Sequence changes in a minibinder against CsgC

The target was the curli assembly protein CsgC from Oceanospirillales, possibly a single domain of it.

Target sequence: MLLMTVLASSAIADELVVKPASTFEQLIVSVAYQGRKIHKARIIVRSENGLTIAEGETTRDGIARLNINSGHTLNISVKTPDGQEDEQVYMHLYQ

Starting binder: QLKKYIEISASDEELKEVLDGPVSLKLLSPNVGEIISQETGKPIKITFKGIKFKSEDEQLDALAKVAADLYFGNLQ

All structures and binding outcomes here were predictions, with no experiment behind them.

The change p.Asp57Gln in the binder was expected to lower affinity for the target. Asp57, in the binder's second helix, had formed a salt bridge with target Arg65. Glutamine can hydrogen bond but has no charge, so losing that pairing was a plausible cause, although the mutant could not be placed reliably on the target. The starting design remained the reference, the best design so far.

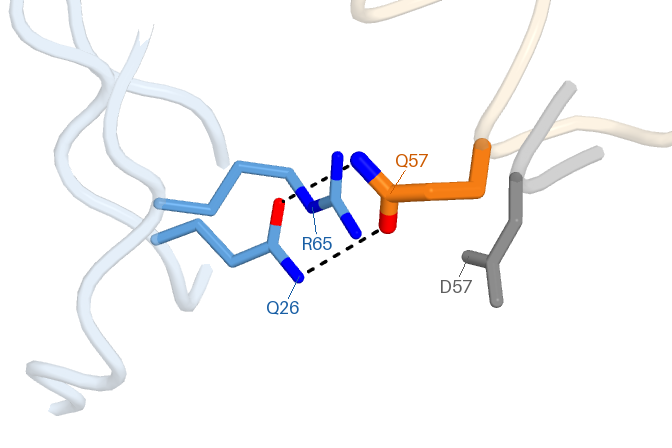
The p.Asp57Gln site near target Gln26 and Arg65, with the old side chain gray, the new one orange and target residues blue. In every panel, a dashed line is a polar contact in that particular model; the text follows the consensus of the predictions, so the two can differ.

With p.Leu19Trp, the complex was predicted to form less readily. Leu19, in the first helix, had hydrogen bonded through its backbone to target Lys19. Tryptophan held no lasting contact, perhaps because its bulk shifted that backbone. New packing between binder Asp57 and target Arg65 did not make up the difference, and leucine stayed.

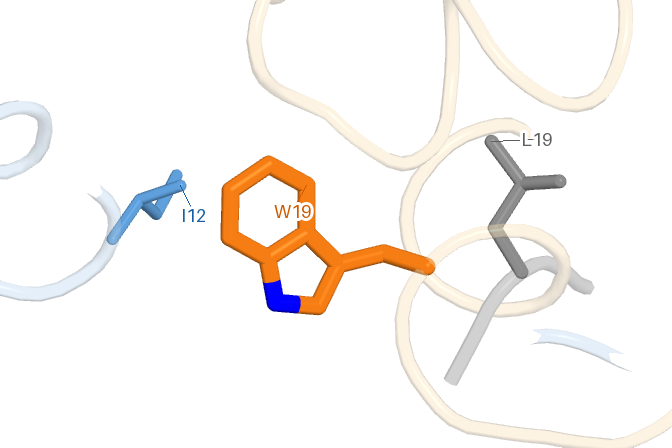
The p.Leu19Trp site near target Ile12, with the old binder laid onto the new pose.

Probably, p.Lys65Tyr left the binder holding the target less tightly. Lys65, in the second helix, had rested against target Asp61 and Ile63 and formed a salt bridge with that aspartate. Lysine offers a flexible hydrocarbon stem with a positive tip, a combination tyrosine cannot copy. That was only a likely explanation, since the mutant's pose was uncertain. Lysine was retained.

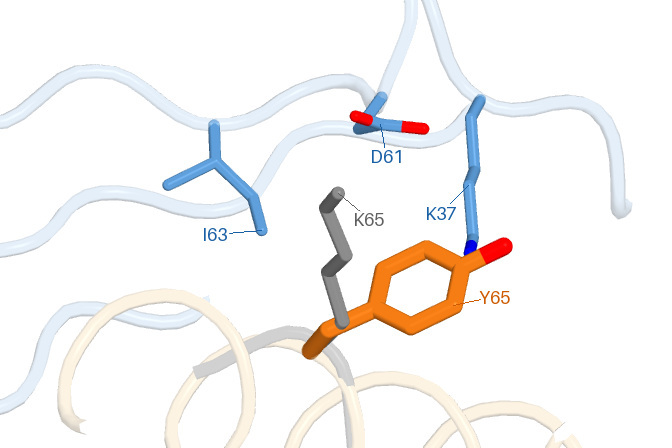
The p.Lys65Tyr mutant laid onto the earlier pose, with target Lys37, Asp61 and Ile63.

The binder with p.Tyr71Phe was predicted to bind more avidly than the reference. Tyr71, in the second helix, had lain against target Val17 and Lys19. Phenylalanine kept only the Lys19 contact, while the backbone of binder Asp57 gained a hydrogen bond to target Arg65. The hydroxyl had made no hydrogen bond to the target, so removing it may have spared the cost of stripping water from it. This mutant became the reference.

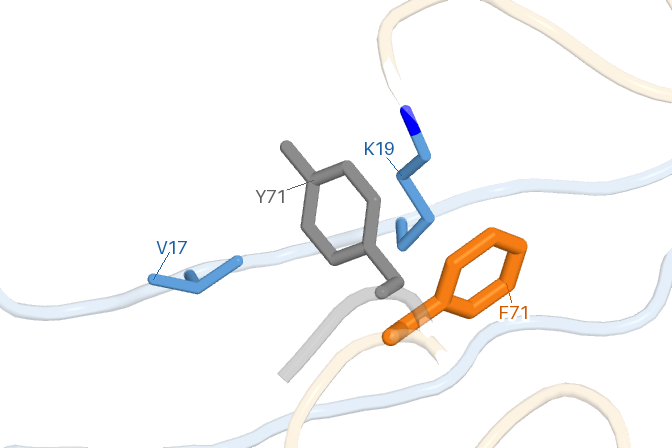
The p.Tyr71Phe site with target Val17 and Lys19.

Next, p.Phe72Tyr seemed to hurt predicted binding badly. Phe72, in the same helix, had sat on a largely nonpolar patch of target strand formed by Val17, Ser30, Val31 and Ala32. Tyrosine hydrogen bonded to Ser30 and still met Ala32, but lost Val17 and Val31, with binder Leu75 now reaching Val17. The hydroxyl apparently unseated the ring, costing more than the new bond repaid. Phe72 stayed.

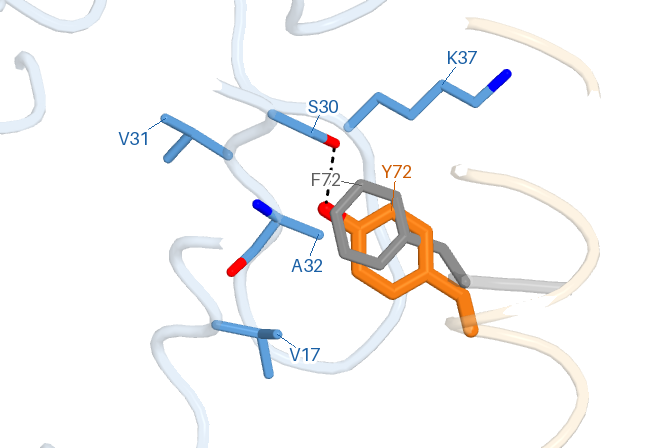
The p.Phe72Tyr site with target Val17, Ser30, Val31, Ala32 and Lys37.

The modelled effect of p.Leu25Arg was strongly unfavorable for binding. Leu25, in the binder's second strand, had paired backbone to backbone with target Ser22 and also hydrogen bonded through its backbone to Thr23. The mutant gave no trustworthy arrangement of the complex. A long, charged side chain may have been hard to bury beside that pairing, particularly with target Arg65 nearby. The change was dropped.

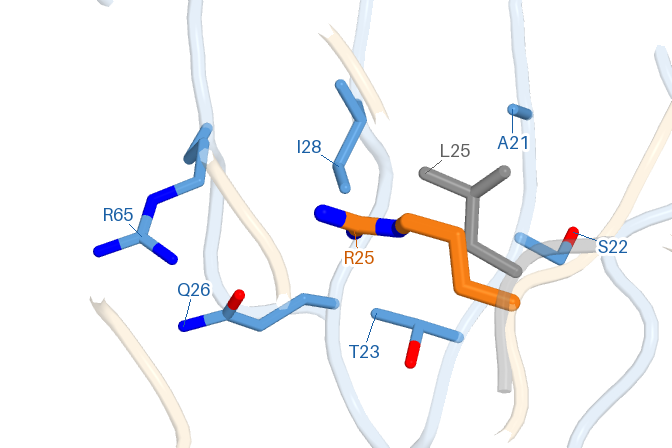
The p.Leu25Arg mutant laid onto the earlier pose, with target Ala21, Ser22, Thr23, Gln26, Ile28 and Arg65.

The change p.Leu60Phe was expected to reduce affinity. From the second helix, Leu60 had nestled against target Thr23 and Ile28. Phenylalanine reached only Thr23, and binder Leu25 took up contact with Ile28. Both residues are hydrophobic, so shape was the likelier issue, with a branched side chain fitting better than a flat ring. Leucine was kept.

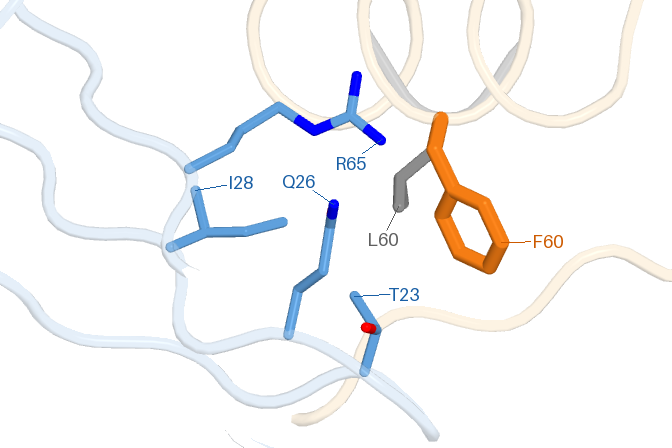
The p.Leu60Phe site with target Thr23, Gln26, Ile28 and Arg65.

When the binder carried p.Phe72Asp, the complex was predicted to form far less readily. The ring's broad contact shrank to a graze of target Val17, Ala32 and Lys37. Aspartate was presumably too short and polar to cover the patch. Extra packing of binder Leu25 on target Thr23, and of binder Asp57 on target Arg65, did not rescue it, and the reference stood.

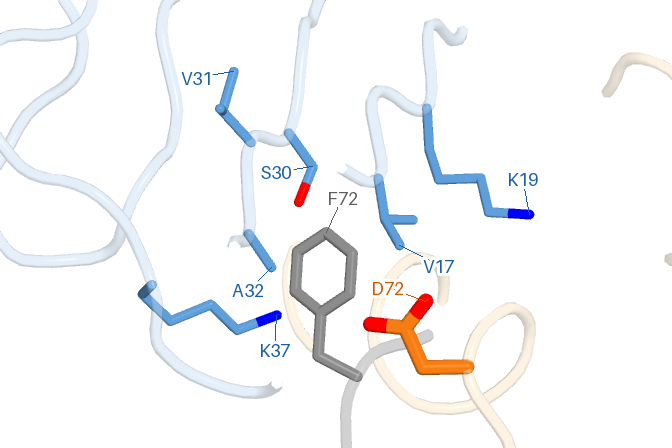
The p.Phe72Asp site with target Val17, Lys19, Ser30, Val31, Ala32 and Lys37.

In all likelihood, p.Phe71Leu left the binder gripping much less tightly. Leucine lay against target Lys19 just as phenylalanine had, so the contacts did not explain the drop. Since tyrosine had also served reasonably well, an aromatic face against the lysine may have been what mattered. Phe71 remained.

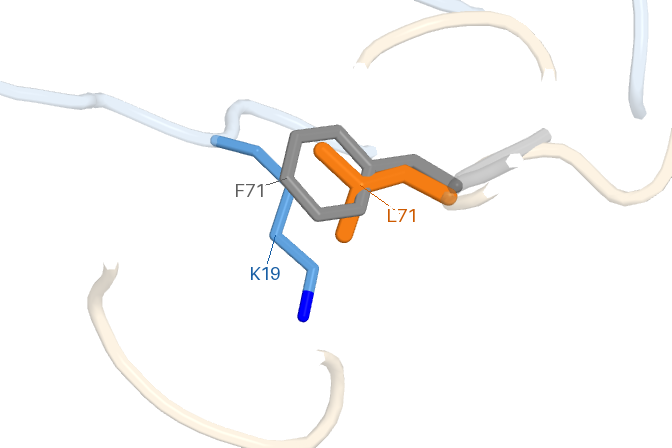
The p.Phe71Leu site with target Lys19.

The p.Phe72Glu mutant was expected to bind far less avidly than the reference. Of the ring's partners on the target, glutamate kept only Ala32, although binder Leu25 gained packing on target Ala21 and binder Asp57 on target Arg65. Its greater reach than aspartate was no remedy, which suggested that the patch needed nonpolar cover. It was not adopted.

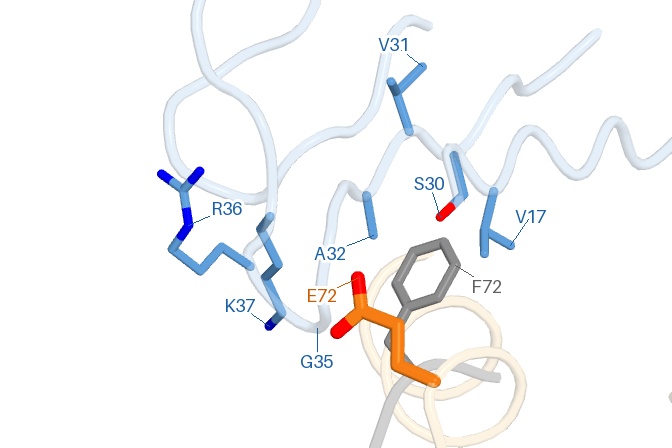
The p.Phe72Glu site with target Val17, Ser30, Val31, Ala32, Gly35, Arg36 and Lys37.

The change p.Gln38Asp seemed not to matter for predicted binding. Gln38, in a binder loop, had hydrogen bonded to target Tyr90 and leaned on Leu93. Aspartate kept the Leu93 contact but lost the bond, while binder Ser24 settled against target Ser22. That hydrogen bond was perhaps worth little, as is common where water competes. With no clear gain, glutamine stayed.

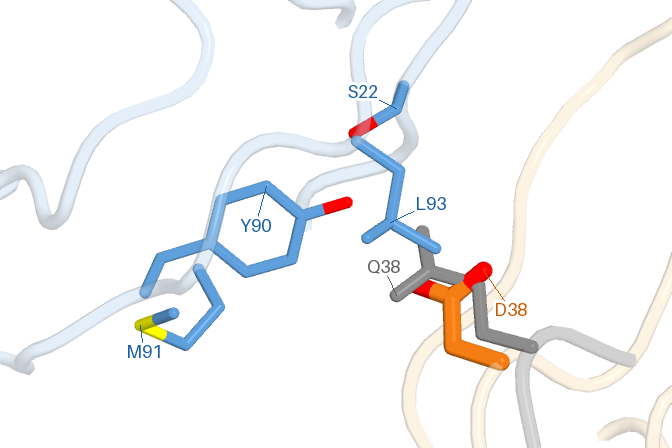
The p.Gln38Asp site with target Ser22, Tyr90, Met91 and Leu93.

For p.Ala68Gly, the computed effect on binding was unfavorable. The methyl group of Ala68, in the second helix, had rested on target Ile63, whereas glycine only brushed target Ser30. Glycine also tends to loosen helices, so both packing and rigidity may have suffered, despite a new contact between binder Ser24 and target Gln95. Alanine was retained.

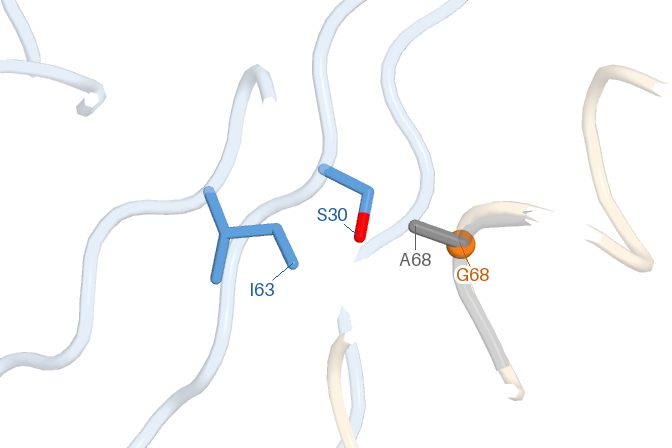
The p.Ala68Gly site with target Ser30 and Ile63.

The change p.Asn74Gln was expected to raise affinity. Asn74, in the loop after the second helix, had made no stable contact with the target. Glutamine hydrogen bonded to the backbone of target Gly35, also in a loop. One extra methylene apparently brought the same amide group within reach. This mutant became the reference, with Phe71 carried along.

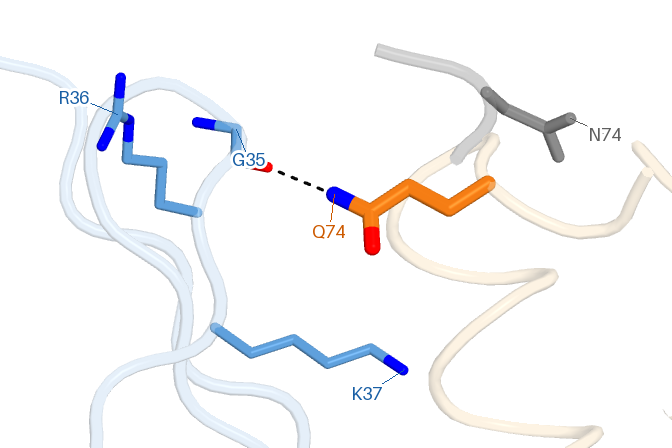
The p.Asn74Gln site with target Gly35, Arg36 and Lys37, the old binder laid onto the new pose.

With p.Asp12Glu, the complex was predicted to form about as readily as before. Neither residue engaged the target from this spot in the first helix, and the charge was unchanged. A hydrogen bond from binder Gln38 to target Ser22 disappeared at no evident cost. The reference kept Asp12.

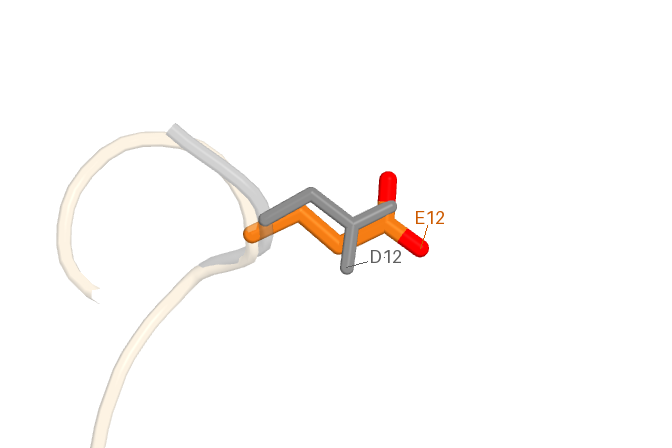
The p.Asp12Glu site, with no target residue close enough to be drawn.

Probably, p.Ile36Trp left binding about as tight as it had been. Ile36, in the third strand, had lacked a consistent target contact, while the larger tryptophan reached target Leu93. That added hydrophobic contact may have been too peripheral to count for much, and the change was not carried forward.

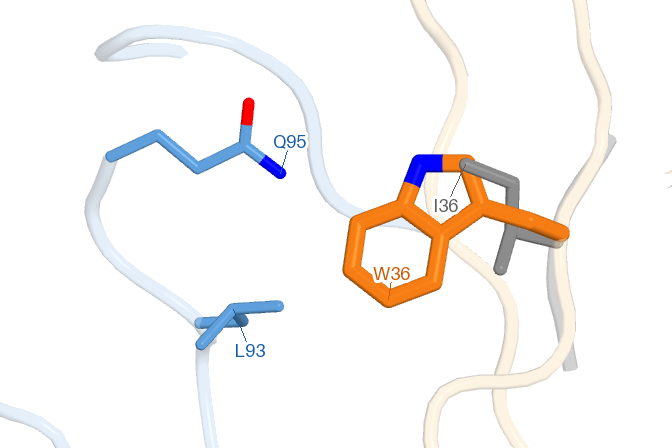
The p.Ile36Trp site with target Leu93 and Gln95.

The binder with p.Ala67Leu was predicted to bind more avidly than the reference. Ala67, in the second helix, had made no regular contact, and leucine only grazed target Ala21. Meanwhile, binder Val23 lost its packing on Ala21, and binder Gln38 its bond to target Ser22. These contacts did not account for the gain, though leucine may have filled space between the binder's helix and strand. This mutant became the reference.

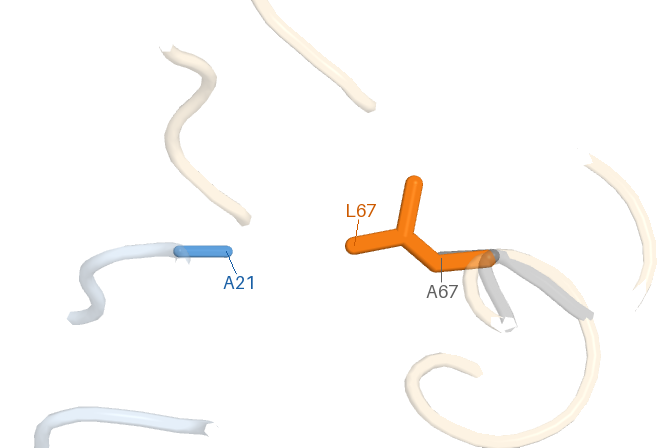
The p.Ala67Leu site with target Ala21.

The change p.Lys26Arg appeared to make little difference to predicted binding. Lys26, in the second strand, had only skimmed target Gln95, and arginine held no persistent contact. Swapping one long, positive side chain for another at the rim presumably altered little, so lysine stayed.

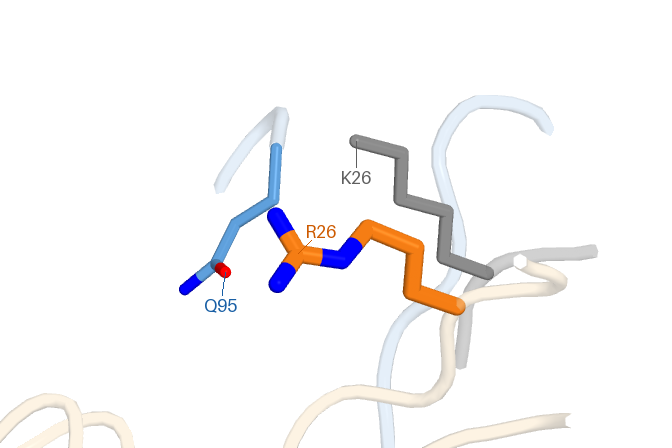
The p.Lys26Arg site with target Gln95.

The best design overall combined p.Ala67Leu, p.Tyr71Phe and p.Asn74Gln. Its predicted binding was far better than that of the starting design, and its interface was modelled with confidence.

Final binder: QLKKYIEISASDEELKEVLDGPVSLKLLSPNVGEIISQETGKPIKITFKGIKFKSEDEQLDALAKVLADLFFGQLQ

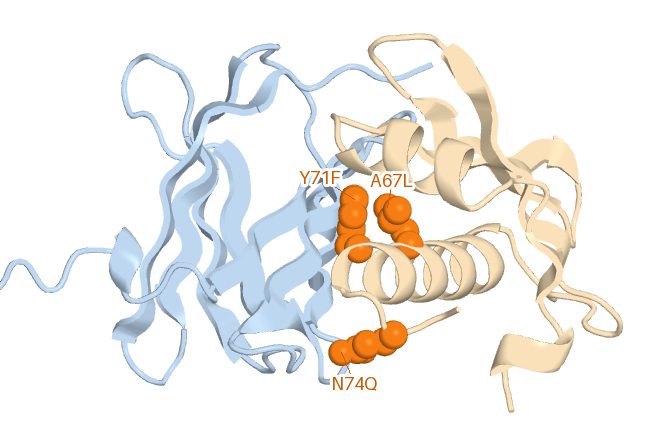
The whole final complex, with the target pale blue, the binder pale orange and side chains that differ from the start as orange spheres.

The predictions favored a binder that paired a strand with the target and laid a helix across its sheet. The backbones of binder Val23 and Leu25 bonded to target Ser22, with binder Ser24 bonding to the backbone of target Leu93. Along the helix, Phe72 covered target Val17, Ser30, Val31 and Ala32, and Phe71 lay against target Lys19, both doing best as a plain aromatic ring. Branched Leu60 and small Ala64 and Ala68 covered target Ile28 and Ile63, with leucine preferred to alanine at binder position 67.

Complementary charges bordered this core: binder Asp57 and Asp61 met target Arg65, binder Lys65 met target Asp61, and binder Asp69 met target Lys37. An amide long enough to reach target Gly35 was favored at binder position 74. The changes tried at binder positions 12, 26, 36 and 38 mattered little, and Val23, Ser24, Asp61, Ala64 and Asp69 were never varied.

In the binder, the predictions argued most strongly against a hydroxyl or an acid at position 72, leucine at 71 and arginine at 25. They also disfavored bulky rings at 19 and 60, glycine at 68, and giving up the charge at 57 or 65.